Side-chain substitutions in a nanobody against holo-[acyl-carrier-protein] synthase

The target was holo-[acyl-carrier-protein] synthase from Planctomycetota.

Target sequence: MTIHRLGTHIVECARIANMIAQHGELFLERVYSIGEIEYCGQQGSPHHLYAARWAAKEAVLKVLMTRKTAGIRWTELEVVVDSDGEPRVVLSGRAKKMAEEIGIDEILLTIAHCRTYATATAISLLEDPSSYAD

Starting nanobody, numbered sequentially along the chain: QVQLAETGGGLVQPGGARTLSCAASESISDNTIMGWYRQAPGKPRELVAEIDGDGSTKYGDSLKGRFTISRDNAANTVNLQMNNLAPEDTALYYCNAYRISRSSFEMYWGQGTQVTVSS

A model of the two together, with the target as the first chain:
């Protein structure tokens, strides 16, 4: 595994809350997958969780080395929580194709938040040439 | 702050064609996704088509092949060519634009233009 890139992003939770208040369900549907909306909506304080996923998507875009005009929809950068409660990103569509073209094998993700801010860090890992024997 | 103005609606016969146009009041950046939604009476609003700044398109499930979206960045317009229209295409058609940027989300709607397909 070779480290390709590192990206981090921080966002105010209140900014995400204001976007939700101003645009409602269409904002959520344009930014988050159905699975993300269901997960966050079942929690008692969803604005922090939405902010955390926003920060995660920004961090992931940074490690994809993408210009915003590359046709990646934000719903293609789905944050899921595994059985241990740890976040990871699942890429689809254009985002997945771009990661494959770069040779990204895995994207590591970590998230933290407090009452006011959410932050995320992503690390993209390249497929090691030694795994080529498959 | 961005205003979207739809034109091209009206009455059309079954099997007919129509082009809708949406003009933006300001220059539309490459990271803005533009598109069309429609809403028939008693139904939820649904996606018809979207186009991003590099020309990549997305269509509603049953609309691909009959409808074509295109974008003219120099004129700040997005167009929807509708072919082989049927009564079920009768709806109010809305232009939409949205942009996601660092810690910012912006979304704009037009007032809509009516397309009516009658026998």
């Amino acid at each position: 595994m070779t480290i390709h890139r590192l990206g981090t992003h921080i966002v105010e939770c209140a900014r995400i809350a204001n976007m939700i208040a101003q645009h409602g369900e269409l904002f959520l549907e344009r930014v988050y997958s159905i699975g993300e909306i269901e997960y966050c909506g079942q929690q008692g304080s969803p604005h922090h969780l939405y902010a955390a996923r926003w920060a995660a998507k920004e961090a992931v875009l940074k490690v994809l080395m993408t210009r915003k005009t590359a046709g990646i929809r934000w719903t293609e950068l789905e944050v899921v929580v595994d059985s241990d409660g740890e976040p990871r990103v699942v890429l689809s569509g254009r985002a997945k194709k771009m990661a494959e073209e770069i040779g990204i094998d895995e994207i590591l993700l970590t998230i933290a938040h407090c009452r006011t801010y959410a932050t995320a860090t992503a690390i993209s890992l390249l497929e090691d040439p030694s795994s080529y024997a498959d | 702050q961005v205003q979207l103005a739809e034109t091209g609606g009206g009455l059309v016969q079954p099997g007919g064609a129509r082009t809708l146009s949406c003009a933006a009041s300001e220059s539309i950046s490459d990271n803005t996704i533009m598109g069309w939604y429609r809403q028939a009476p008693g139904k939820p609003r649904e996606l018809v088509a979207e186009i991003d700044g590099d020309g990549s398109t997305k269509y509603g499930d049953s609309l691909k092949g009959r409808f074509t979206i295109s974008r003219d960045n120099a004129a700040n317009t997005v167009n929807l060519q509708m072919n082989n229209l049927a009564p079920e295409d009768t709806a109010l058609y809305y232009c939409n634009a949205y942009r996601i940027s660092r810690s910012s989300f912006e979304m704009y709607w037009g007032q809509g233009t009516q397309v009516t397909v009658s026998s």

All structures and binding effects described here were predicted, not measured.

The first candidate made E50→Q + F105→L in the nanobody. E50 had grazed target R73, while F105, in CDR3, had nestled among the target's helical residues M19, H23, F27, R30 and V31. The pair ranked far lower than the starting design, which remained the baseline. No reliable binding pose emerged; leucine may have been too small to replace the ring.

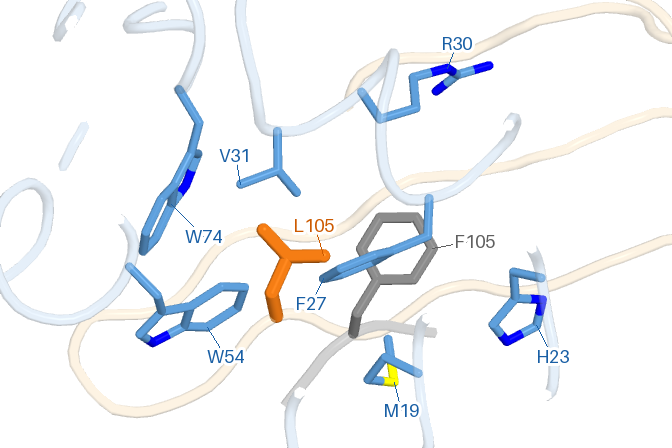
F105→L near target M19, H23, F27 and R30, with the old side chain gray, the new one orange and target residues blue. Throughout, dashed lines are the polar contacts of just the one model drawn; the text follows the consensus of the predictions, so the two can differ.

Next came N31→K + Y98→E. In CDR1, N31 had brushed target K68 and T69; in CDR3, Y98 had rested against target R30. Predicted affinity was far lower, and the complex could not be modelled confidently. An opposite charge was possibly no substitute for a ring lying against arginine.

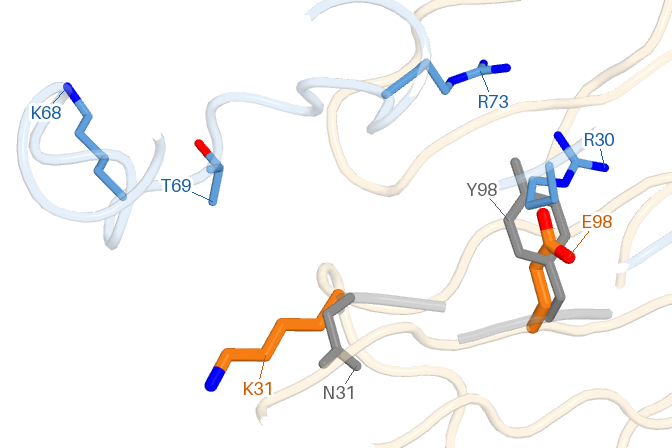
N31→K + Y98→E with target R30, K68, T69 and R73.

I33→F + S103→N changed a CDR1 residue touching target R73 and a CDR3 residue touching target R15. This candidate ranked higher and became the baseline. F33 additionally reached target G71, and binder D52 and K58 gained contacts with target G71 and R73, respectively. N103 lay against target V11 and R15, hydrogen-bonding to H9 and W54 through its side chain and to R15 and E58 through its backbone. An amide can both donate and accept hydrogen bonds, which probably suited this site, although either substitution could have contributed.

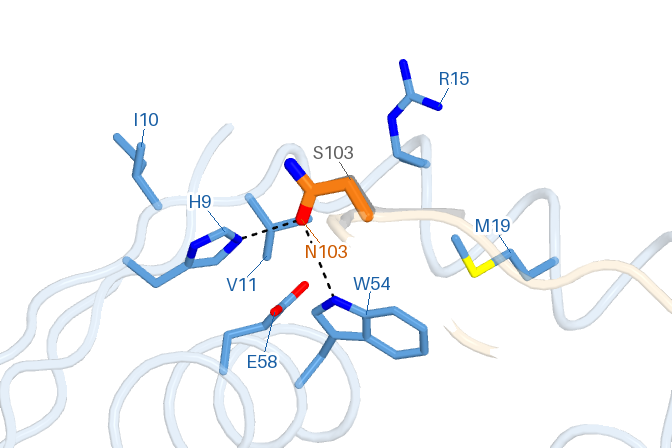
S103→N among target H9, V11, R15, W54 and E58.

I100→V + S101→W + N103→D + F105→I altered the new amide, the ring at 105, and two neighbors: I100, against target W54 and W74, and S101, skimming W54 and E58. The predicted loss was large. V100 and W101 made similar contacts, but I105 retained only target M19 and F27. D103 kept the hydrogen bonds while placing a negative charge near target E58. Repulsion and poorer packing were both plausible causes.

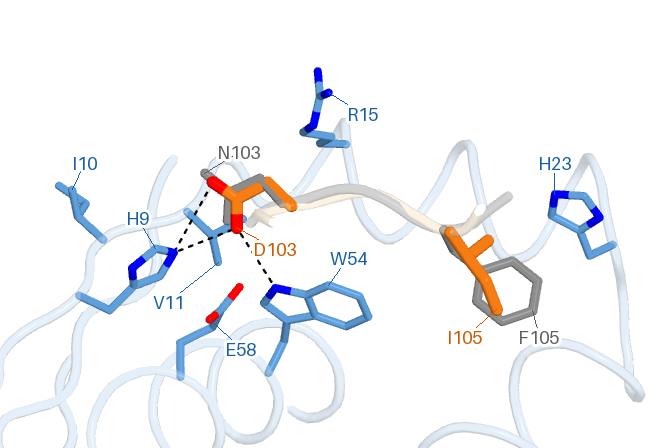
N103→D + F105→I with target H9, R15, H23, W54 and E58.

In K58→D + S104→Y, the CDR2 lysine had leaned on target R73, and the serine had scarcely reached target M19 and W54. The calculation disfavored the pair. D58 made no lasting contact, binder D52 lost target G71, and Y104 stayed peripheral. The added ring apparently did not repay the lost CDR2 packing.

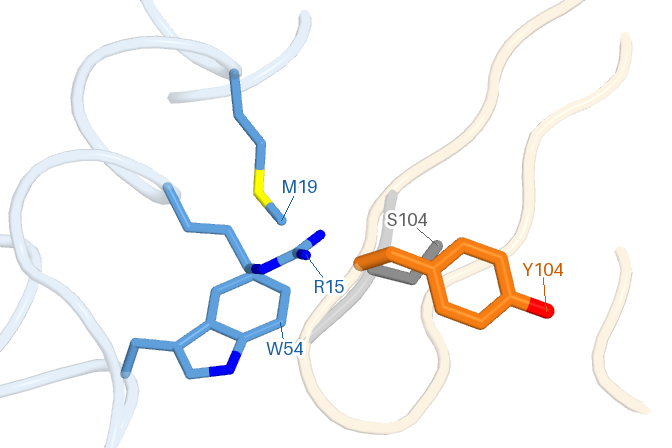
S104→Y beside target R15, M19 and W54.

S101→Y + R102→I + S104→T + F105→L replaced two lightly engaged serines, the ring at 105, and R102, which had touched target H9 near the like-charged K62. It ranked lower. I102 still met H9 and T104 hydrogen-bonded to target R15, but L105 held only target F27. The shrunken hydrophobic contact likely outweighed the new bond.

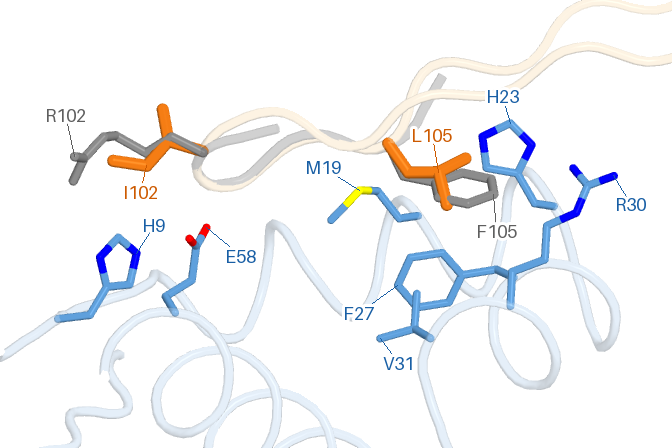
R102→I + F105→L with target H9, M19, H23, F27 and R30.

N103→L + F105→H exchanged the amide bonded to target H9 and W54 and the ring beside target F27. Predicted affinity fell sharply, with no dependable pose. Leucine's side chain cannot hydrogen-bond, and histidine is smaller and more polar than phenylalanine, so both sites may have been mismatched.

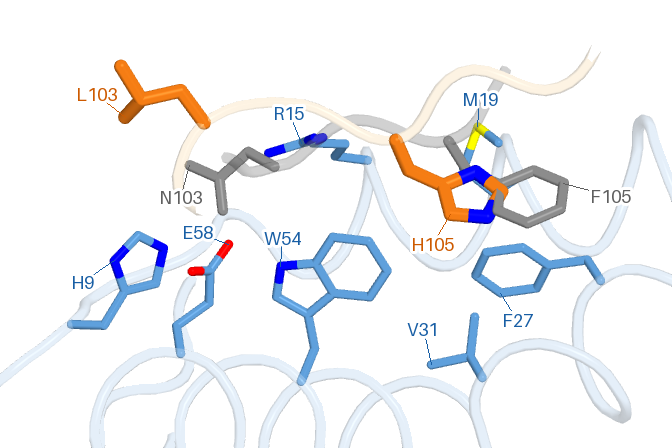
N103→L + F105→H with target H9, R15, M19, F27 and W54.

Before S56→Q + I100→M, S56 in CDR2 had hydrogen-bonded to target R94, and I100 had contacted target W54 and W74. The ranking was essentially unchanged, and the baseline was kept. Q56 only grazed target R73 and R94, whereas M100 added target V31. Extra packing may have offset the lost bond.

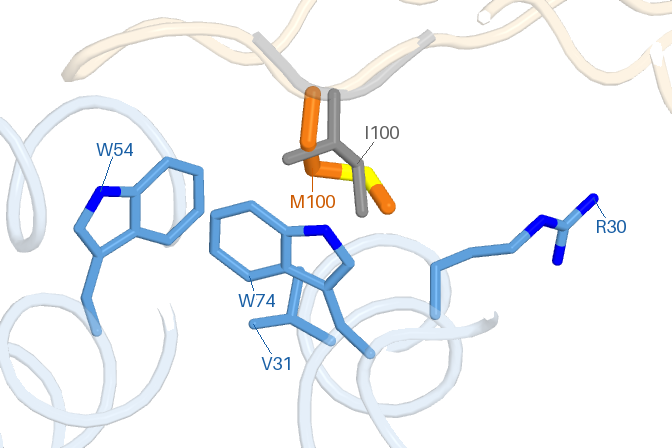
I100→M near target V31, W54 and W74.

R102→H + N103→S changed two residues that had contacted target H9, restoring the original serine at 103. The result was a predicted loss. H102 merely brushed target E58, S103 kept only the backbone hydrogen bonds, and binder D52 lost a salt bridge to target R94. This was consistent with the asparagine side chain being useful.

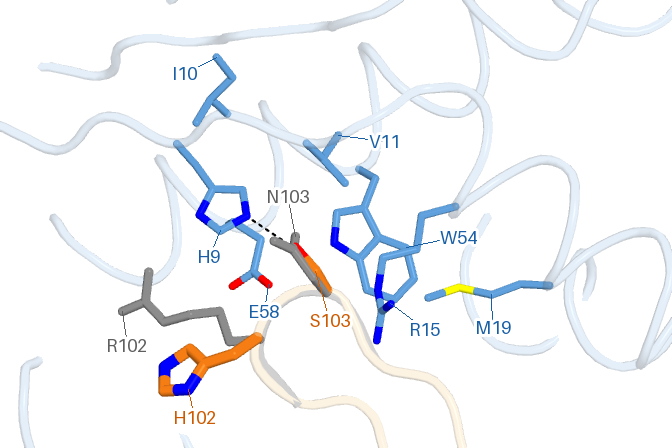
R102→H + N103→S with target H9, R15, W54 and E58.

S56→R + Y98→F + N103→D + F105→N involved residues that had engaged, in order, target R94, R30, the H9 site and the patch around F27. The calculation strongly disfavored it and gave no trustworthy pose. A small polar group on the largely hydrophobic patch and an acid near target E58 were possible reasons.

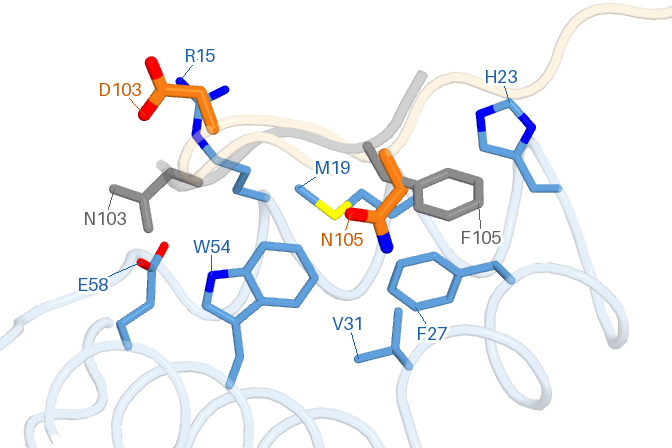
N103→D + F105→N, overlaid on the baseline's pose, with target R15, M19, F27, W54 and E58.

N103→D + F105→S altered only the amide near target E58 and the ring against target F27. It ranked far lower, again without a credible pose. These two substitutions together were thus sufficient for a large predicted loss, perhaps by combining repulsion with an unfilled hydrophobic site.

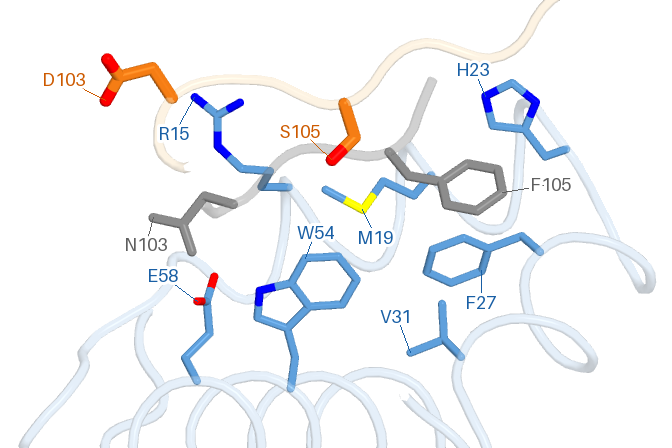
N103→D + F105→S, overlaid on the baseline's pose, with target R15, M19, F27, W54 and E58.

S56→L + S104→G removed one serine bonded to target R94 and another loosely adjoining target M19 and W54. Predicted affinity was lower. L56 touched R94 without a hydrogen bond, and binder D52, K58 and R102 lost packing contacts. Glycine may also have loosened CDR3.

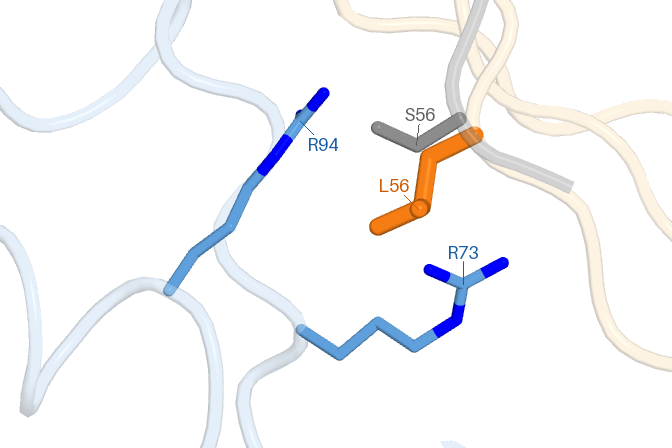
S56→L beside target R73 and R94.

T57→A + F105→Y paired a CDR2 position lacking stable target contact with the ring spanning target M19, H23, F27, R30 and V31. The calculation favored this candidate, making it the baseline. A57 remained uninvolved. Y105 kept H23, F27 and R30 and added a hydrogen bond to R30. Retaining the ring while adding a hydroxyl was the likelier explanation, though it was not tested alone.

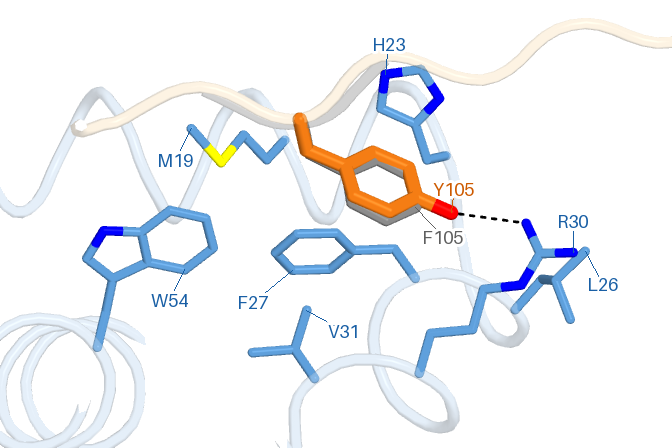
F105→Y among target M19, H23, F27, R30 and V31.

With N96→Y + S104→R, the old CDR3 residues were an asparagine hydrogen-bonded to target R30 and a serine at the edge of target M19 and W54. The candidate ranked lower. R104 stayed marginal, and Y96 simply lay against R30, which also lost its hydrogen bond with binder Y37 and salt bridge with binder E50. The bulky ring probably disturbed this polar network.

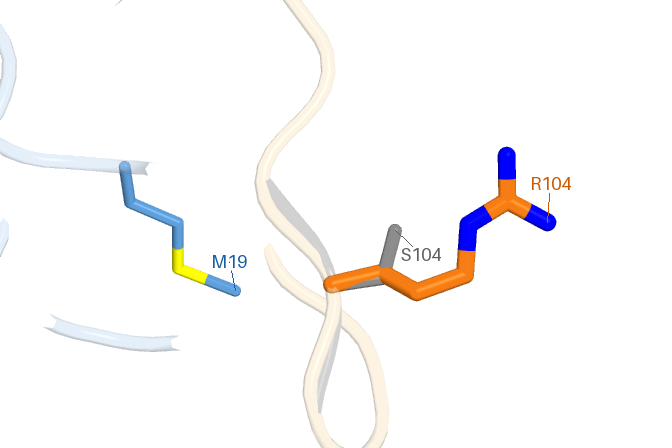
S104→R beside target M19.

N31→R + N103→V replaced one asparagine with no persistent contact and another bonded to target H9 and W54. A predicted loss followed. R31 reached target A70, but V103 retained only target R15, and binder R102 and M107 lost contacts. Valine's inability to reproduce the amide's bonds was a likely cause.

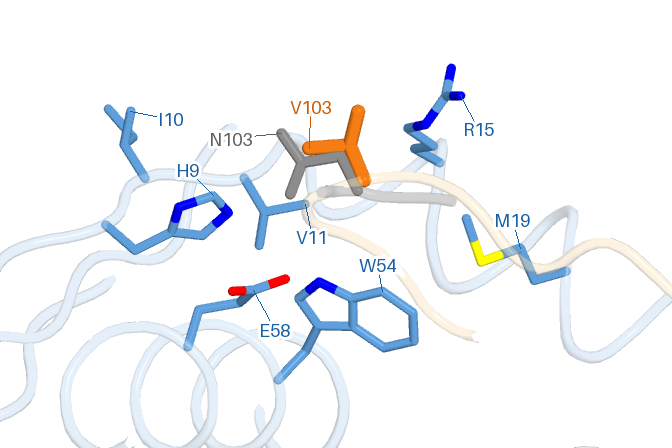
N103→V among target H9, V11, R15, W54 and E58.

In S56→Y + R102→L + N103→A + Y105→F, the outgoing serine had grazed target R73, R102 and N103 had engaged target H9, and Y105 had bonded to target R30. Predicted affinity was much lower. Y56 settled against target R73 and R94, and F105 regained its earlier contacts, but L102 hardly reached H9, and the side-chain hydrogen bonds at 103 and 105 vanished. Added packing seemingly could not replace them.

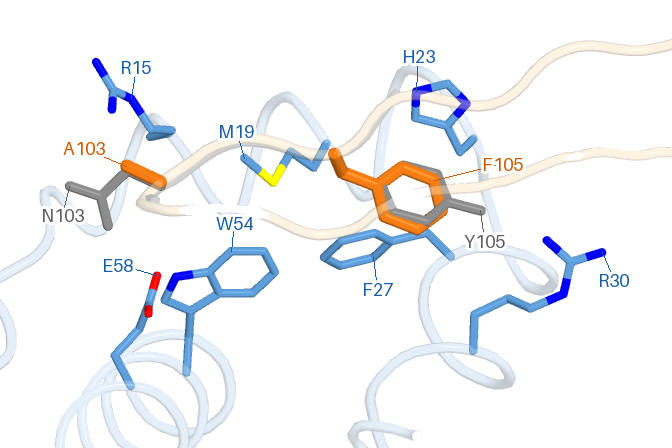
N103→A + Y105→F with target R15, F27, R30, W54 and E58.

F33→I + S56→N + S101→G + M107→D changed the ring against target G71 and R73, two weakly engaged serines, and a CDR3 methionine resting on target H23 and L26. It brought a predicted gain and became the baseline. I33 kept R73, N56 and G101 stayed peripheral, and binder Y105 added target M19. D107 formed a salt bridge with target R30, while binder E50 lost its own. The new charge pairing plausibly helped, but no substitution was isolated.

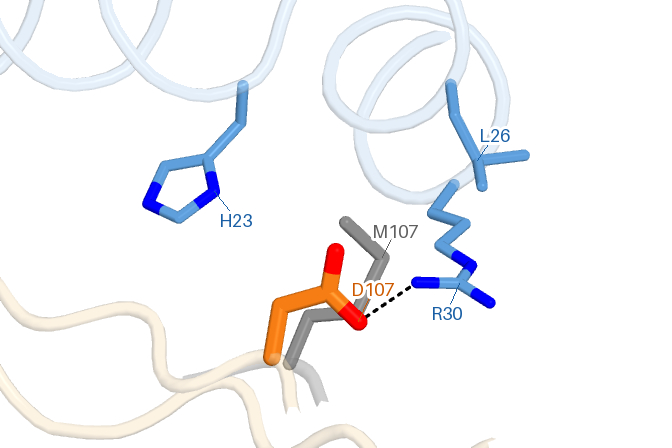
M107→D near target H23, L26 and R30.

That candidate was the best overall and ranked far higher than the start. It carried S56→N + T57→A + S101→G + S103→N + F105→Y + M107→D, with position 33 back at isoleucine.

Final nanobody: QVQLAETGGGLVQPGGARTLSCAASESISDNTIMGWYRQAPGKPRELVAEIDGDGNAKYGDSLKGRFTISRDNAANTVNLQMNNLAPEDTALYYCNAYRIGRNSYEDYWGQGTQVTVSS

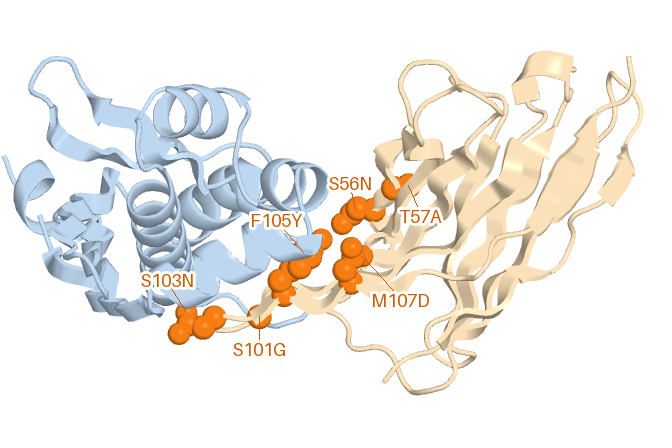
The final complex, with the target pale blue, the binder pale orange and side chains differing from the start as orange spheres.

The predictions favored an interface carried mainly by CDR3. The preferred binder had asparagine at 103 to hydrogen-bond with target H9, W54 and the I10 backbone, tyrosine at 105 to cover the patch around target F27 and bond to R30, and a hydrophobic residue at 100 against target W54 and W74. Target R30 was a hub, also receiving hydrogen bonds from binder Y37 and N96, packing from Y98 and a salt bridge from D107. In CDR2, the acids E50 and D54 paired with target R73 and R94, while framework W109 covered target L26.

The calculation disfavored candidates with aliphatic or smaller polar residues at 105, aspartate, serine or nonpolar residues at 103, a bulky ring at 96, or an acid at 98. Larger side chains at 101 and 104 found little extra to touch. Because substitutions always came in groups, these preferences were inferences, best supported for an amide at 103 and a six-membered aromatic ring at 105.